# An antibody interface with the Rieske iron-sulfur subunit

The target is the Rieske iron-sulfur subunit of the cytochrome bc1 complex from Actinomycetes, or a domain of it: MAAAGVGVTACSGPDEHNPRLPDPNAQATIAKSAVPEGSGVIVGEFVVTQPEKGEFAAYSAACPHQGCNVTDVVGDTIQCACHGSQFAVADGSMTQGPATTGLTPATVTEDGDELQLTA

The starting binder is an antibody Fv, made of heavy chain (HC) and light chain (LC) variable domains: VH: EVQLVESGGGVVQPGGSLRLSCVASGFTFSDSRMNWVRQAPGKGLEWVAFVRSKGDRKYYAESVRGRFTISRDDSKNTVFLQMDSLRPEDTAIYYCAKTDPLGGSDLHRALLGHWGQGTLVTVSS VL: QSALTQPASVSGSPGQSITISCTGTSSDPIRRYYVSWYRQHPGEAPKAIIFDDSKRLSGISNRFSGSKFGNTASLTISGLQAEDEADYYCAATKGPYTWLFGGGTKVTVL

The two are predicted to dock like this:
């Protein structure tokens, strides 16, 4: 009888090995002023970008590679820490694998000084 | 009234080059996002190239990447398509088209709302 | 190659309704994109008729309606008239700056 409990397997969650799908019911709100021009910010299940002044794009934060949401936006690059995929702020396209597609677009709607994000 | 007028089409041998121009009027050209869209004889529409208002980002269809260069001269209200290494399959009417934003600030909501009448490029051996 | 699939042709008699489909692929699914429709009469440049999946441009008859469900967009022309005979294209913005077109549908009025 093996002592199978020796391994700390809490990190072996099933979701790290499967593609993460966008949540079809996700919603979020963010102030326009919180989105840097030429960059973006992660809010809930979304990344929202402002590639041109006063013009925004939203994407699901679900990384198309495996198991994770994107984790950070640094300058003009959206980053997924799990396996190092990167995506362009300008258009959501993949700029560095292992992901092979860009981020899934989401809807952004203006509401006064705020943006409403929906899947 | 928005107007887009293409010119520079003609007949050229394979491997040759042409430069297309599209002169715009009726809107603030320096704020515009401009496209080339082509249509081979008897075929459908194919998006070819895009340049954004600052001229700092340009996108191309895979079929023309490395051979075509889009550019703009805001002082002349003109967008250009430099076409090099032309092939018979590049034979088409080339349309200049303006991307119109659809209100609000969502960049994914856009329309090719204004088109020129096109200029014919024929690449024949 | 177009990334969006349309039937090559659709025909109808005057007064009937016809529908043109526009289907994305698994790699370019249109459920996440905004769809616009363009009409092209012979010898003319395309003209936009529908945007934002279902909204008509100014001056476009309410006989034209657009819809989108899942990975398929549809353009419906009701009360078909002779001037509706044209080629029709769907298009989508893949990214914020780039475009995908359908292969086009020739509409014939019998």
């Amino acid at each position: 009888m093996a002592a199978a409990g020796v391994g700390v397997t809490a990190c072996s969650g099933p979701d790290e090995h499967n593609p993460r799908l966008p949540d079809p019911n996700a919603q979020a709100t963010i102030a326009k002023s919180a989105v840097p021009e030429g960059s973006g910010v992660i809010v809930g299940e979304f990344v929202v970008t402002q590639p041109e002044k006063g013009e925004f794009a939203a994407y699901s934060a679900a990384c198309p590679h495996q198991g994770c949401n994107v984790t950070d936006v640094v300058g003009d690059t959206i980053q997924c820490a799990c396996h190092g995929s990167q995506f362009a702020v300008a258009d959501g396209s993949m700029t560095q694998g292992p992901a092979t597609t860009g981020l899934t677009p989401a809807t952004v709607t203006e509401d006064g000084d705020e943006l409403q994000l929906t899947a | 009234e928005v107007q887009l007028v293409e010119s520079g089409g003609g007949v050229v041998q394979p491997g040759g080059s042409l430069r297309l121009s599209c002169v715009a009027s009726g809107f603030t050209f320096s704020d515009s996002r401009m496209n080339w869209v082509r249509q081979a004889p008897g075929k459908g529409l194919e998006w070819v190239a895009f340049v954004r208002s600052k001229g700092d980002r340009k996108y191309y269809a895979e079929s023309v990447r490395g051979r075509f260069t889009i550019s703009r001269d805001d002082s002349k209200n003109t967008v250009f398509l430099q076409m090099d290494s032309l092939r018979p399959e590049d034979t088409a009417i080339y349309y200049c088209a303006k991307t119109d934003p659809l209100g609000g600030s969502d960049l994914h909501r856009a329309l090719l709302g204004h088109w020129g009448q096109g200029t014919l490029v024929t690449v024949s051996s | 190659q177009s990334a969006l699939t349309q039937p090559a042709s659709v025909s109808g008699s005057p007064g009937q309704s016809i529908t043109i489909s526009c289907t994305g692929t698994s790699s370019d699914p249109i459920r996440r994109y905004y769809v616009s429709w363009y009409r092209q009469h012979p010898g003319e440049a395309p003209k936009a008729i529908i945007f934002d999946d279902s909204k008509r441009l100014s001056g476009i008859s309410n006989r034209f309606s657009g819809s989108k469900f899942g990975n398929t967009a549809s353009l419906t022309i009701s009360g078909l008239q002779a001037e509706d005979e044209a080629d029709y294209y769907c298009a989508a913005t893949k990214g914020p700056y780039t475009w995908l077109f359908g292969g086009g549908t020739k509409v014939t009025v019998l």

The site combines target strand residues, including Phe56, Ala57, Tyr59, Val108 and Glu110, with loops bearing Pro51, Glu52, Glu55, Ala90, Asp91 and Pro105. Of the antibody's binding loops (CDRs), H3 lies against the strands, while H1, H2, L1 and L3 mostly meet the loops. All structures and binding effects described here are computed, not measured.

Binder residues carry the prefix HC or LC, and unprefixed residues belong to the target. Numbering is sequential along each chain and follows no antibody scheme. Each mutant is made from, and compared with, the best design so far, called the reference.

## CDR-H3 and the surrounding loops

Following HC Leu107Tyr, the antibody is predicted to bind less tightly. The leucine rests against Pro51, Glu55 and Phe56, and its backbone hydrogen-bonds to that of Phe56. The mutant cannot be placed reliably on the target, so its contacts are unknown, but a long, rigid ring may fit poorly where the branched leucine sits. The starting design remains the reference.

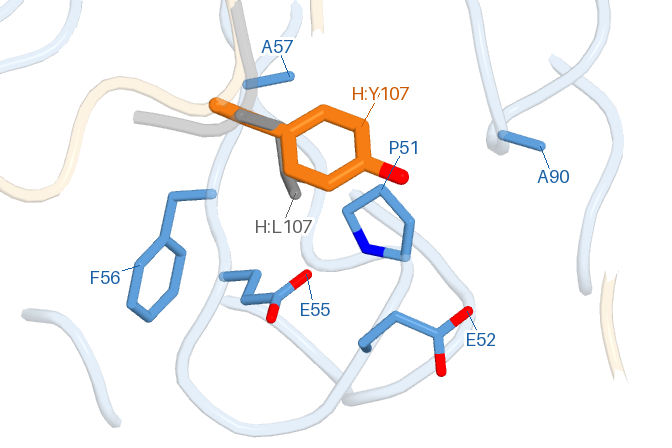
HC Leu107Tyr is shown near target Pro51, Glu55 and Phe56, with the old side chain gray, the new one orange and target residues blue. Only one of the repeated predictions is pictured each time, with dashes for its possible hydrogen bonds; the text goes by what most predictions agree on, which may be fewer bonds.

For LC Arg32Lys, the predicted change in binding is an increase. The arginine, in CDR-L1, lies against Thr104, whereas lysine only grazes Thr104, Pro105 and Ala119. The positive charge is conserved, and these lighter contacts do not explain the gain. This mutant becomes the reference.

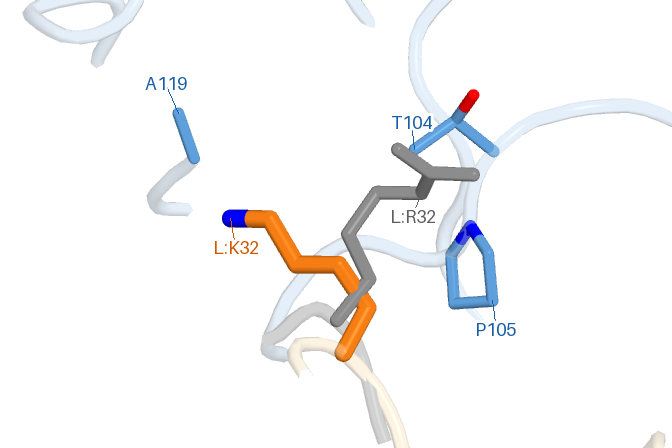
LC Arg32Lys is shown with target Thr104, Pro105 and Ala119.

If HC Arg33Lys + HC Arg52Glu + HC Tyr59Leu + LC Gly95Ile are made together, binding is expected to be far poorer. In the reference, HC Arg33 forms salt bridges with Glu52 and Glu55, and HC Arg52 lies against Glu52 while hydrogen-bonding to the Pro51 backbone. HC Tyr59 and LC Gly95 make only glancing contact around Asp91. No dependable complex emerges for the mutant. A new carboxylate beside Glu52 could be repelled, but the loss cannot be assigned to any one substitution, and all are discarded.

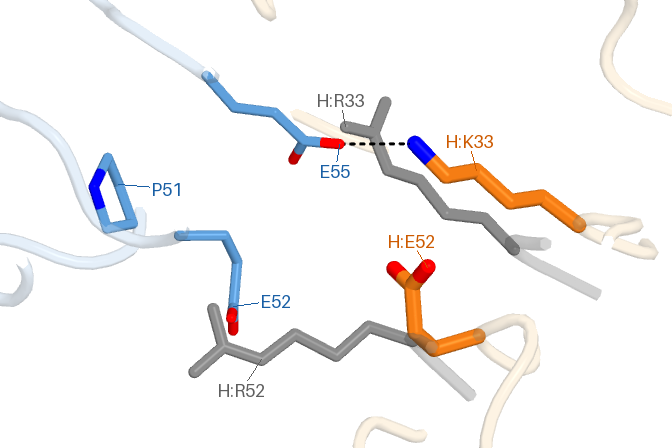
HC Arg33Lys + HC Arg52Glu are shown with target Pro51, Glu52 and Glu55.

With HC Asp106Tyr in place, the modelled antibody engages the target far worse than the reference does. The aspartate contacts Val108 and sits between HC Ser105 and HC Leu107, both of which bond to the Phe56 backbone. The mutant's position is uncertain, though a bulky ring could plausibly disturb this closely fitted stretch. Aspartate is retained.

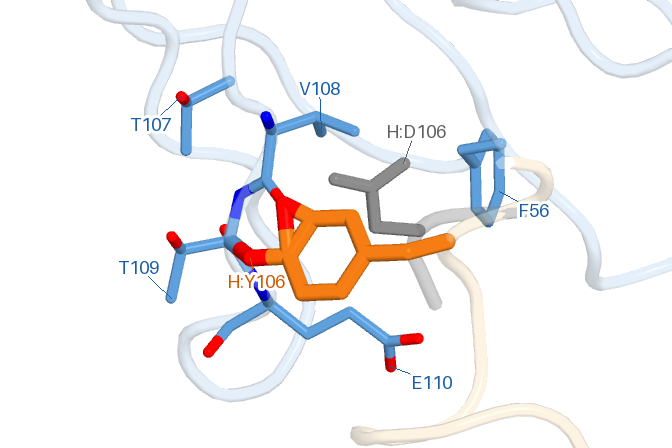
HC Asp106Tyr is shown with target Phe56 and the segment from Thr107 to Glu110.

According to the structural model, HC His108Asn greatly decreases binding. The histidine ring lies against Ala57 and target Tyr59, and hydrogen-bonds to the latter. Asparagine can mimic some of histidine's hydrogen bonding but has less surface for packing. The ring may therefore matter, although the mutant gives no trustworthy structure to confirm this. Histidine stays.

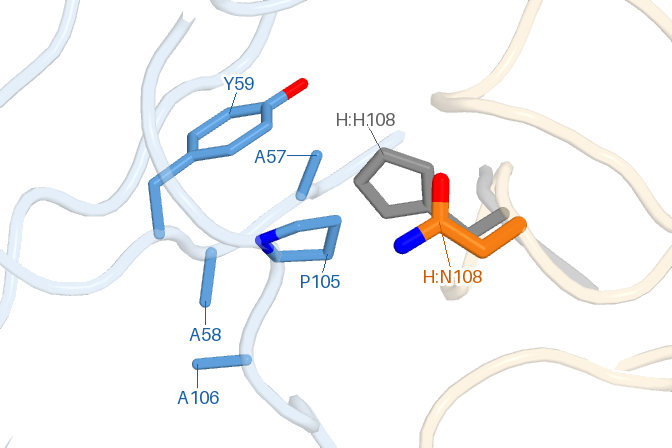
HC His108Asn is shown with target Ala57, Tyr59 and Pro105.

## Around the target's Pro51 to Phe56 segment

Following HC Arg52Ser, the antibody is expected to hold the target less tightly. The short serine gives up arginine's hydrogen bond to the Pro51 backbone and scarcely reaches Glu52. Its neighbors adjust: HC Arg57 now contacts Pro51 and bonds to its backbone, while LC Tyr97 loses its bond to Glu52 and settles against Ala90. The reduced contact with Glu52 may account for the loss. The reference is unchanged.

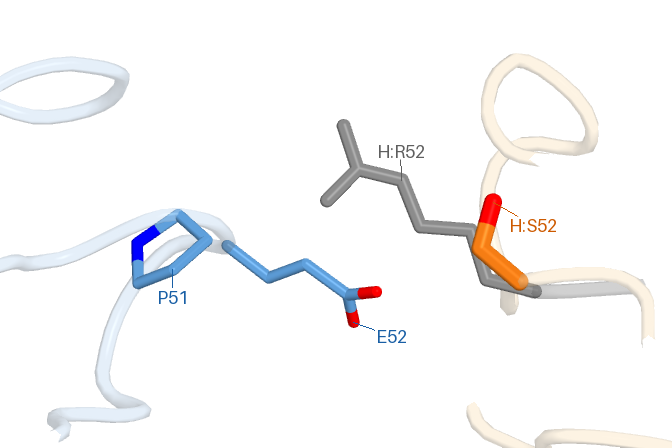
HC Arg52Ser is shown with target Pro51 and Glu52.

The computed effect of HC Leu107Arg is a large decrease in binding. In the reference, leucine fits against Pro51 and Glu55 while its backbone pairs with Phe56. Arginine might seem a natural partner for Glu55, yet the mutant finds no well-defined position. The space probably suits a compact nonpolar group better than a long charged one, and leucine is kept.

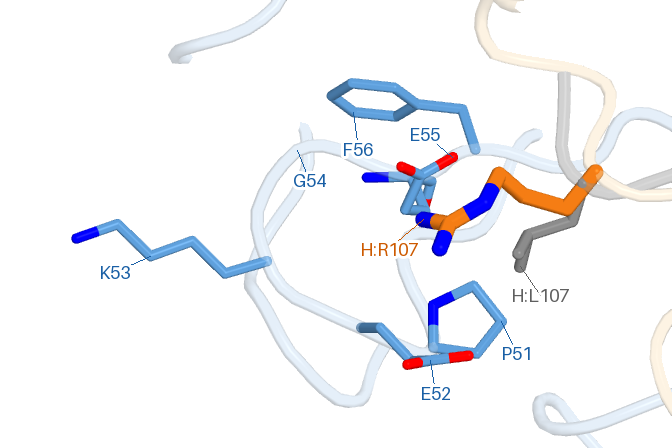
HC Leu107Arg is superimposed on the reference complex near target Pro51, Glu52, Glu55 and Phe56.

If HC Leu107Phe is made, predicted binding is far poorer. Phenylalanine preserves the nonpolar character of the contact with Pro51 and Glu55, but its own contacts cannot be established. Since it lacks tyrosine's hydroxyl and still loses, the likelier difficulty for both is the size and shape of the ring. The substitution is dropped.

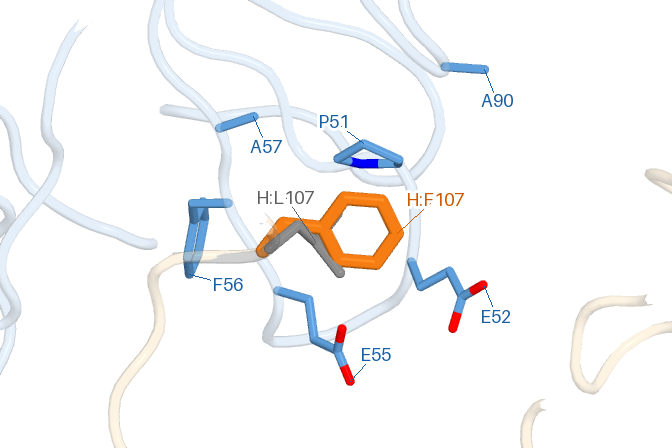
HC Leu107Phe is shown with target Pro51, Glu55, Phe56 and Ala57.

With LC Tyr97Phe in place, the target is predicted to be engaged far less well. This CDR-L3 tyrosine hydrogen-bonds to Glu52, and phenylalanine lacks only its hydroxyl. The mutant complex is uncertain, but so small a chemical change points to that bond as important in this reference. Tyrosine is retained.

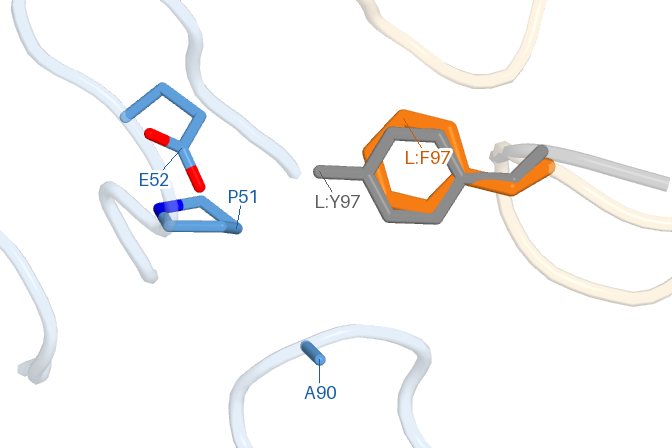
LC Tyr97Phe is shown with target Pro51, Glu52 and Ala90.

In the model, HC Arg33Tyr decreases binding. The CDR-H1 arginine pairs with the carboxylates of Glu52 and Glu55, and a neutral tyrosine cannot form such salt bridges. Lost charge pairing is a reasonable inference, though the new contacts are unresolved. Arginine stays.

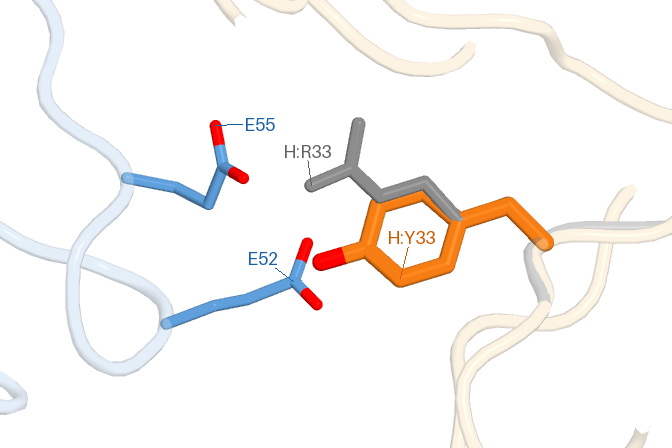
HC Arg33Tyr is overlaid on the reference complex beside target Glu52 and Glu55.

Following HC Leu107Asn, the antibody is predicted to bind much less tightly. Asparagine is close to leucine in size, but would offer a polar amide where leucine presents hydrocarbon to Pro51 and Glu55. This mutant also lacks a reliable placement. Together, the replacements suggest that the position needs both leucine's shape and its nonpolar surface, and the reference stands.

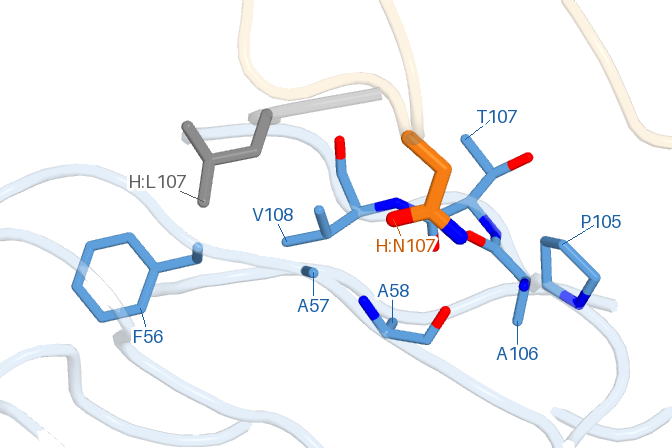
HC Leu107Asn is overlaid on the reference complex with target Phe56, Ala57, Pro105 and Val108.

For HC Arg33Ile + HC His108Ala + LC Tyr34Ile + LC Pro96Gly, the computed change is a large fall in binding. The set removes the arginine that pairs with Glu52 and Glu55, the histidine against Ala57 and target Tyr59, a tyrosine that brushes Thr107, and the proline against Asp91. The mutant's arrangement is unclear. The loss agrees with earlier results at HC 33 and HC 108, but the individual shares cannot be separated. None is carried forward.

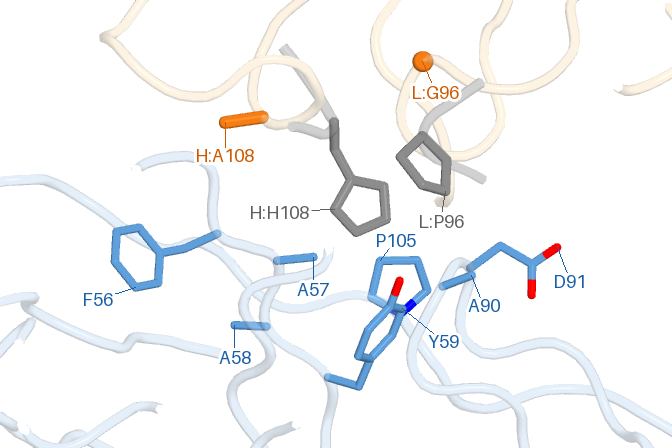
HC His108Ala + LC Pro96Gly are superimposed on the reference complex with target Ala57, Tyr59, Asp91 and Pro105.

## The strand surface near Phe56 and Leu115

If HC Ser105Val is made, binding is expected to be better. Serine contacts Phe56, pairs with its backbone and hydrogen-bonds to Glu110. Valine preserves the Phe56 interactions and exchanges the Glu110 hydrogen bond for packing against Thr109, Glu110 and Leu115. Elsewhere, HC Arg52 loses its packing against Glu52. Valine's branched, nonpolar side chain suits extended backbones, and covering this surface appears to be worth more than the serine hydroxyl. This mutant becomes the reference.

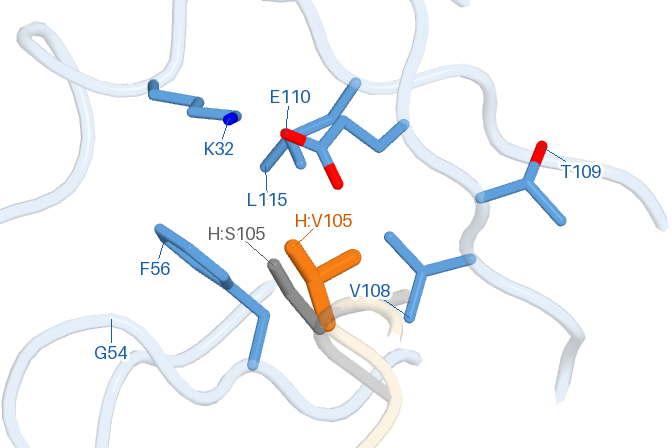
HC Ser105Val is shown with target Phe56, Thr109, Glu110 and Leu115.

## CDR-H2 and CDR-L1

With HC Ser53Arg in place, the modelled antibody engages the target better than the reference does. The CDR-H2 serine hardly reaches Glu52, whereas arginine lies against it, and HC Arg52 regains its own packing there. Added positive charge may also suit this acidic loop, although no new salt bridge appears in this mutant. The substitution joins the reference.

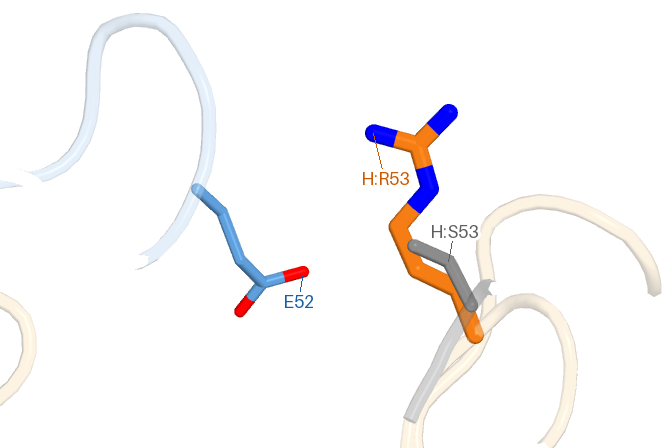
HC Ser53Arg is shown with target Glu52.

According to the model, HC Arg52Ser + HC Leu111Val + LC Lys32Glu + LC Leu57Pro decreases binding. Serine at HC 52 again makes only slight contact with Glu52, while the glutamate at LC 32 rests against Thr104. Neither HC 111 nor LC 57 touches the target consistently, before or after.

Elsewhere, HC Arg53 gains contact with Glu55, and HC Asp106 bonds to the Val108 backbone. Against this, HC Arg33 loses its salt bridge to Glu52, HC Tyr59 its packing with Asp91, and HC Val105 its packing with Thr109. HC Asp56 also comes close to the like-charged Glu52. A less favorable setting for Glu52 may contribute, but no single cause is isolated, and the set is discarded.

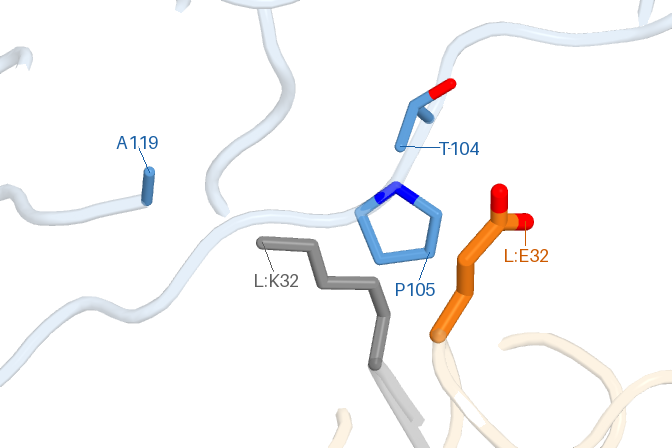
LC Lys32Glu is shown with target Thr104, Pro105 and Ala119.

Following LC Tyr33Asp, the antibody is predicted to bind about as tightly as the reference. The tyrosine lies against Pro105, which aspartate only skims. This CDR-L1 contact therefore seems to contribute little. As there is no clear gain, tyrosine remains.

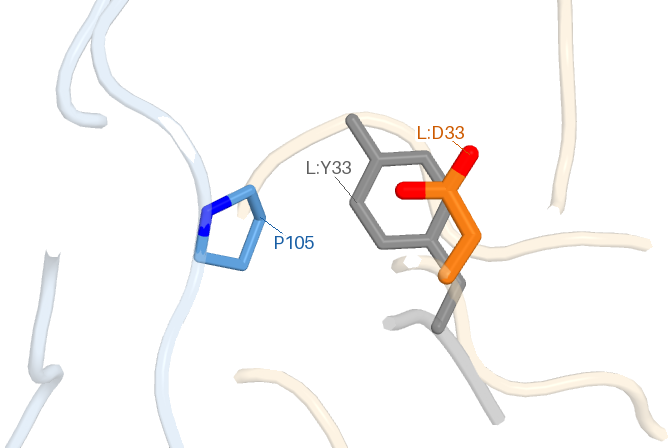
LC Tyr33Asp is shown with target Pro105.

For HC Arg52Ser + HC Asp56Ser + HC Arg57Tyr + LC Lys32Gly, the predicted change in binding is an increase. HC Ser52 now hydrogen-bonds to Glu52, where arginine only packed. HC Ser56 bonds to Glu52 too, replacing an aspartate that had no lasting contact. HC Tyr57 keeps the former arginine's contact with Ala90, extends over Pro51 and Glu52, and bonds to the Pro51 backbone. LC Gly32 retains only a light touch on Pro105.

HC Arg53 also gains a hydrogen bond from its backbone to Glu52, another to the backbone of target Lys53, and contact with Glu55. Meanwhile, Glu52 loses its links to HC Arg33 and LC Tyr97, and HC Val105 leaves Thr109.

HC Arg52Ser, unfavorable alone, thus belongs to a favorable combination. One reading is that removing the negative charge at HC 56 lets Glu52 settle among small hydrogen-bond donors while tyrosine covers Pro51, although no substitution can be credited separately. The whole set is carried forward.

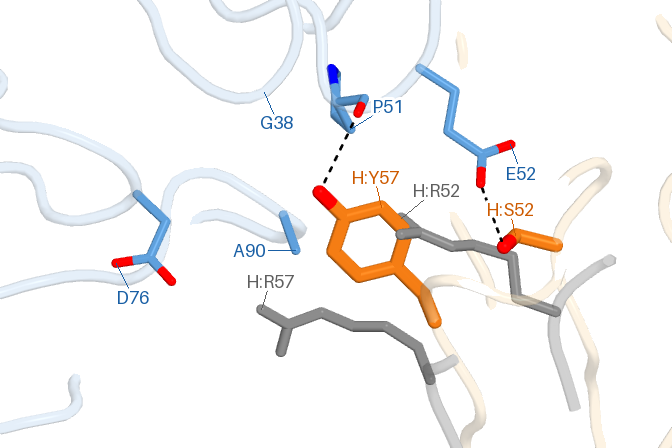
HC Arg57Tyr + HC Arg52Ser are shown with target Pro51, Glu52 and Ala90.

## The interface as a whole

This last mutant is the best design overall: VH: EVQLVESGGGVVQPGGSLRLSCVASGFTFSDSRMNWVRQAPGKGLEWVAFVSRKGSYKYYAESVRGRFTISRDDSKNTVFLQMDSLRPEDTAIYYCAKTDPLGGVDLHRALLGHWGQGTLVTVSS VL: QSALTQPASVSGSPGQSITISCTGTSSDPIRGYYVSWYRQHPGEAPKAIIFDDSKRLSGISNRFSGSKFGNTASLTISGLQAEDEADYYCAATKGPYTWLFGGGTKVTVL

It differs from the start by HC Arg52Ser + HC Ser53Arg + HC Asp56Ser + HC Arg57Tyr + HC Ser105Val + LC Arg32Gly. It is predicted to bind far better than the starting antibody, and its interface is modelled with confidence.

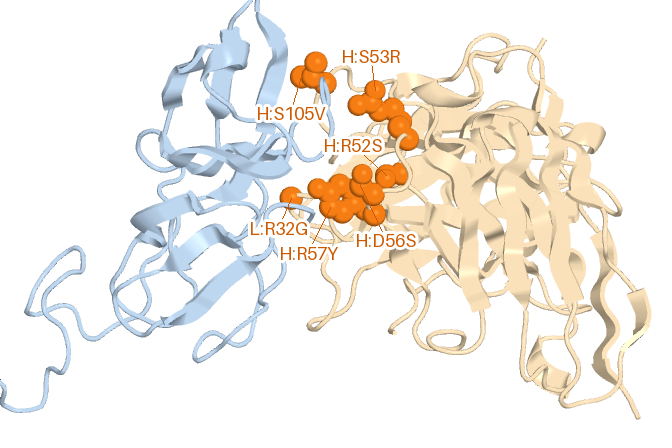
The whole complex is shown with the target pale blue, the binder pale orange and the side chains that differ from the start as orange spheres.

The predictions favor a binder whose CDR-H3 pairs with the Phe56 backbone and fits closely to the adjoining strands. That means a small, branched nonpolar residue such as valine at HC 105, aspartate at HC 106 against Val108, leucine at HC 107, and histidine at HC 108 against Ala57 and target Tyr59. Aromatic, charged or polar replacements at HC 107 are disfavored wherever tried, as are tyrosine at HC 106 and asparagine at HC 108.

Around the acidic loop, the predictions favor positive charges and hydrogen-bond donors. In the final complex, HC Arg33 and HC Arg53 pair with Glu55, and HC Lys54 with Glu37. Serines at HC 52 and HC 56 bond to Glu52, HC Tyr57 covers Pro51 and Ala90, and HC Tyr59 and LC Pro96 meet Asp91. LC 32 and LC 33 appear more tolerant of change. The changes to avoid are replacing HC Arg33 and removing a partner of Glu52, such as HC Arg52 or the LC Tyr97 hydroxyl, without supplying another.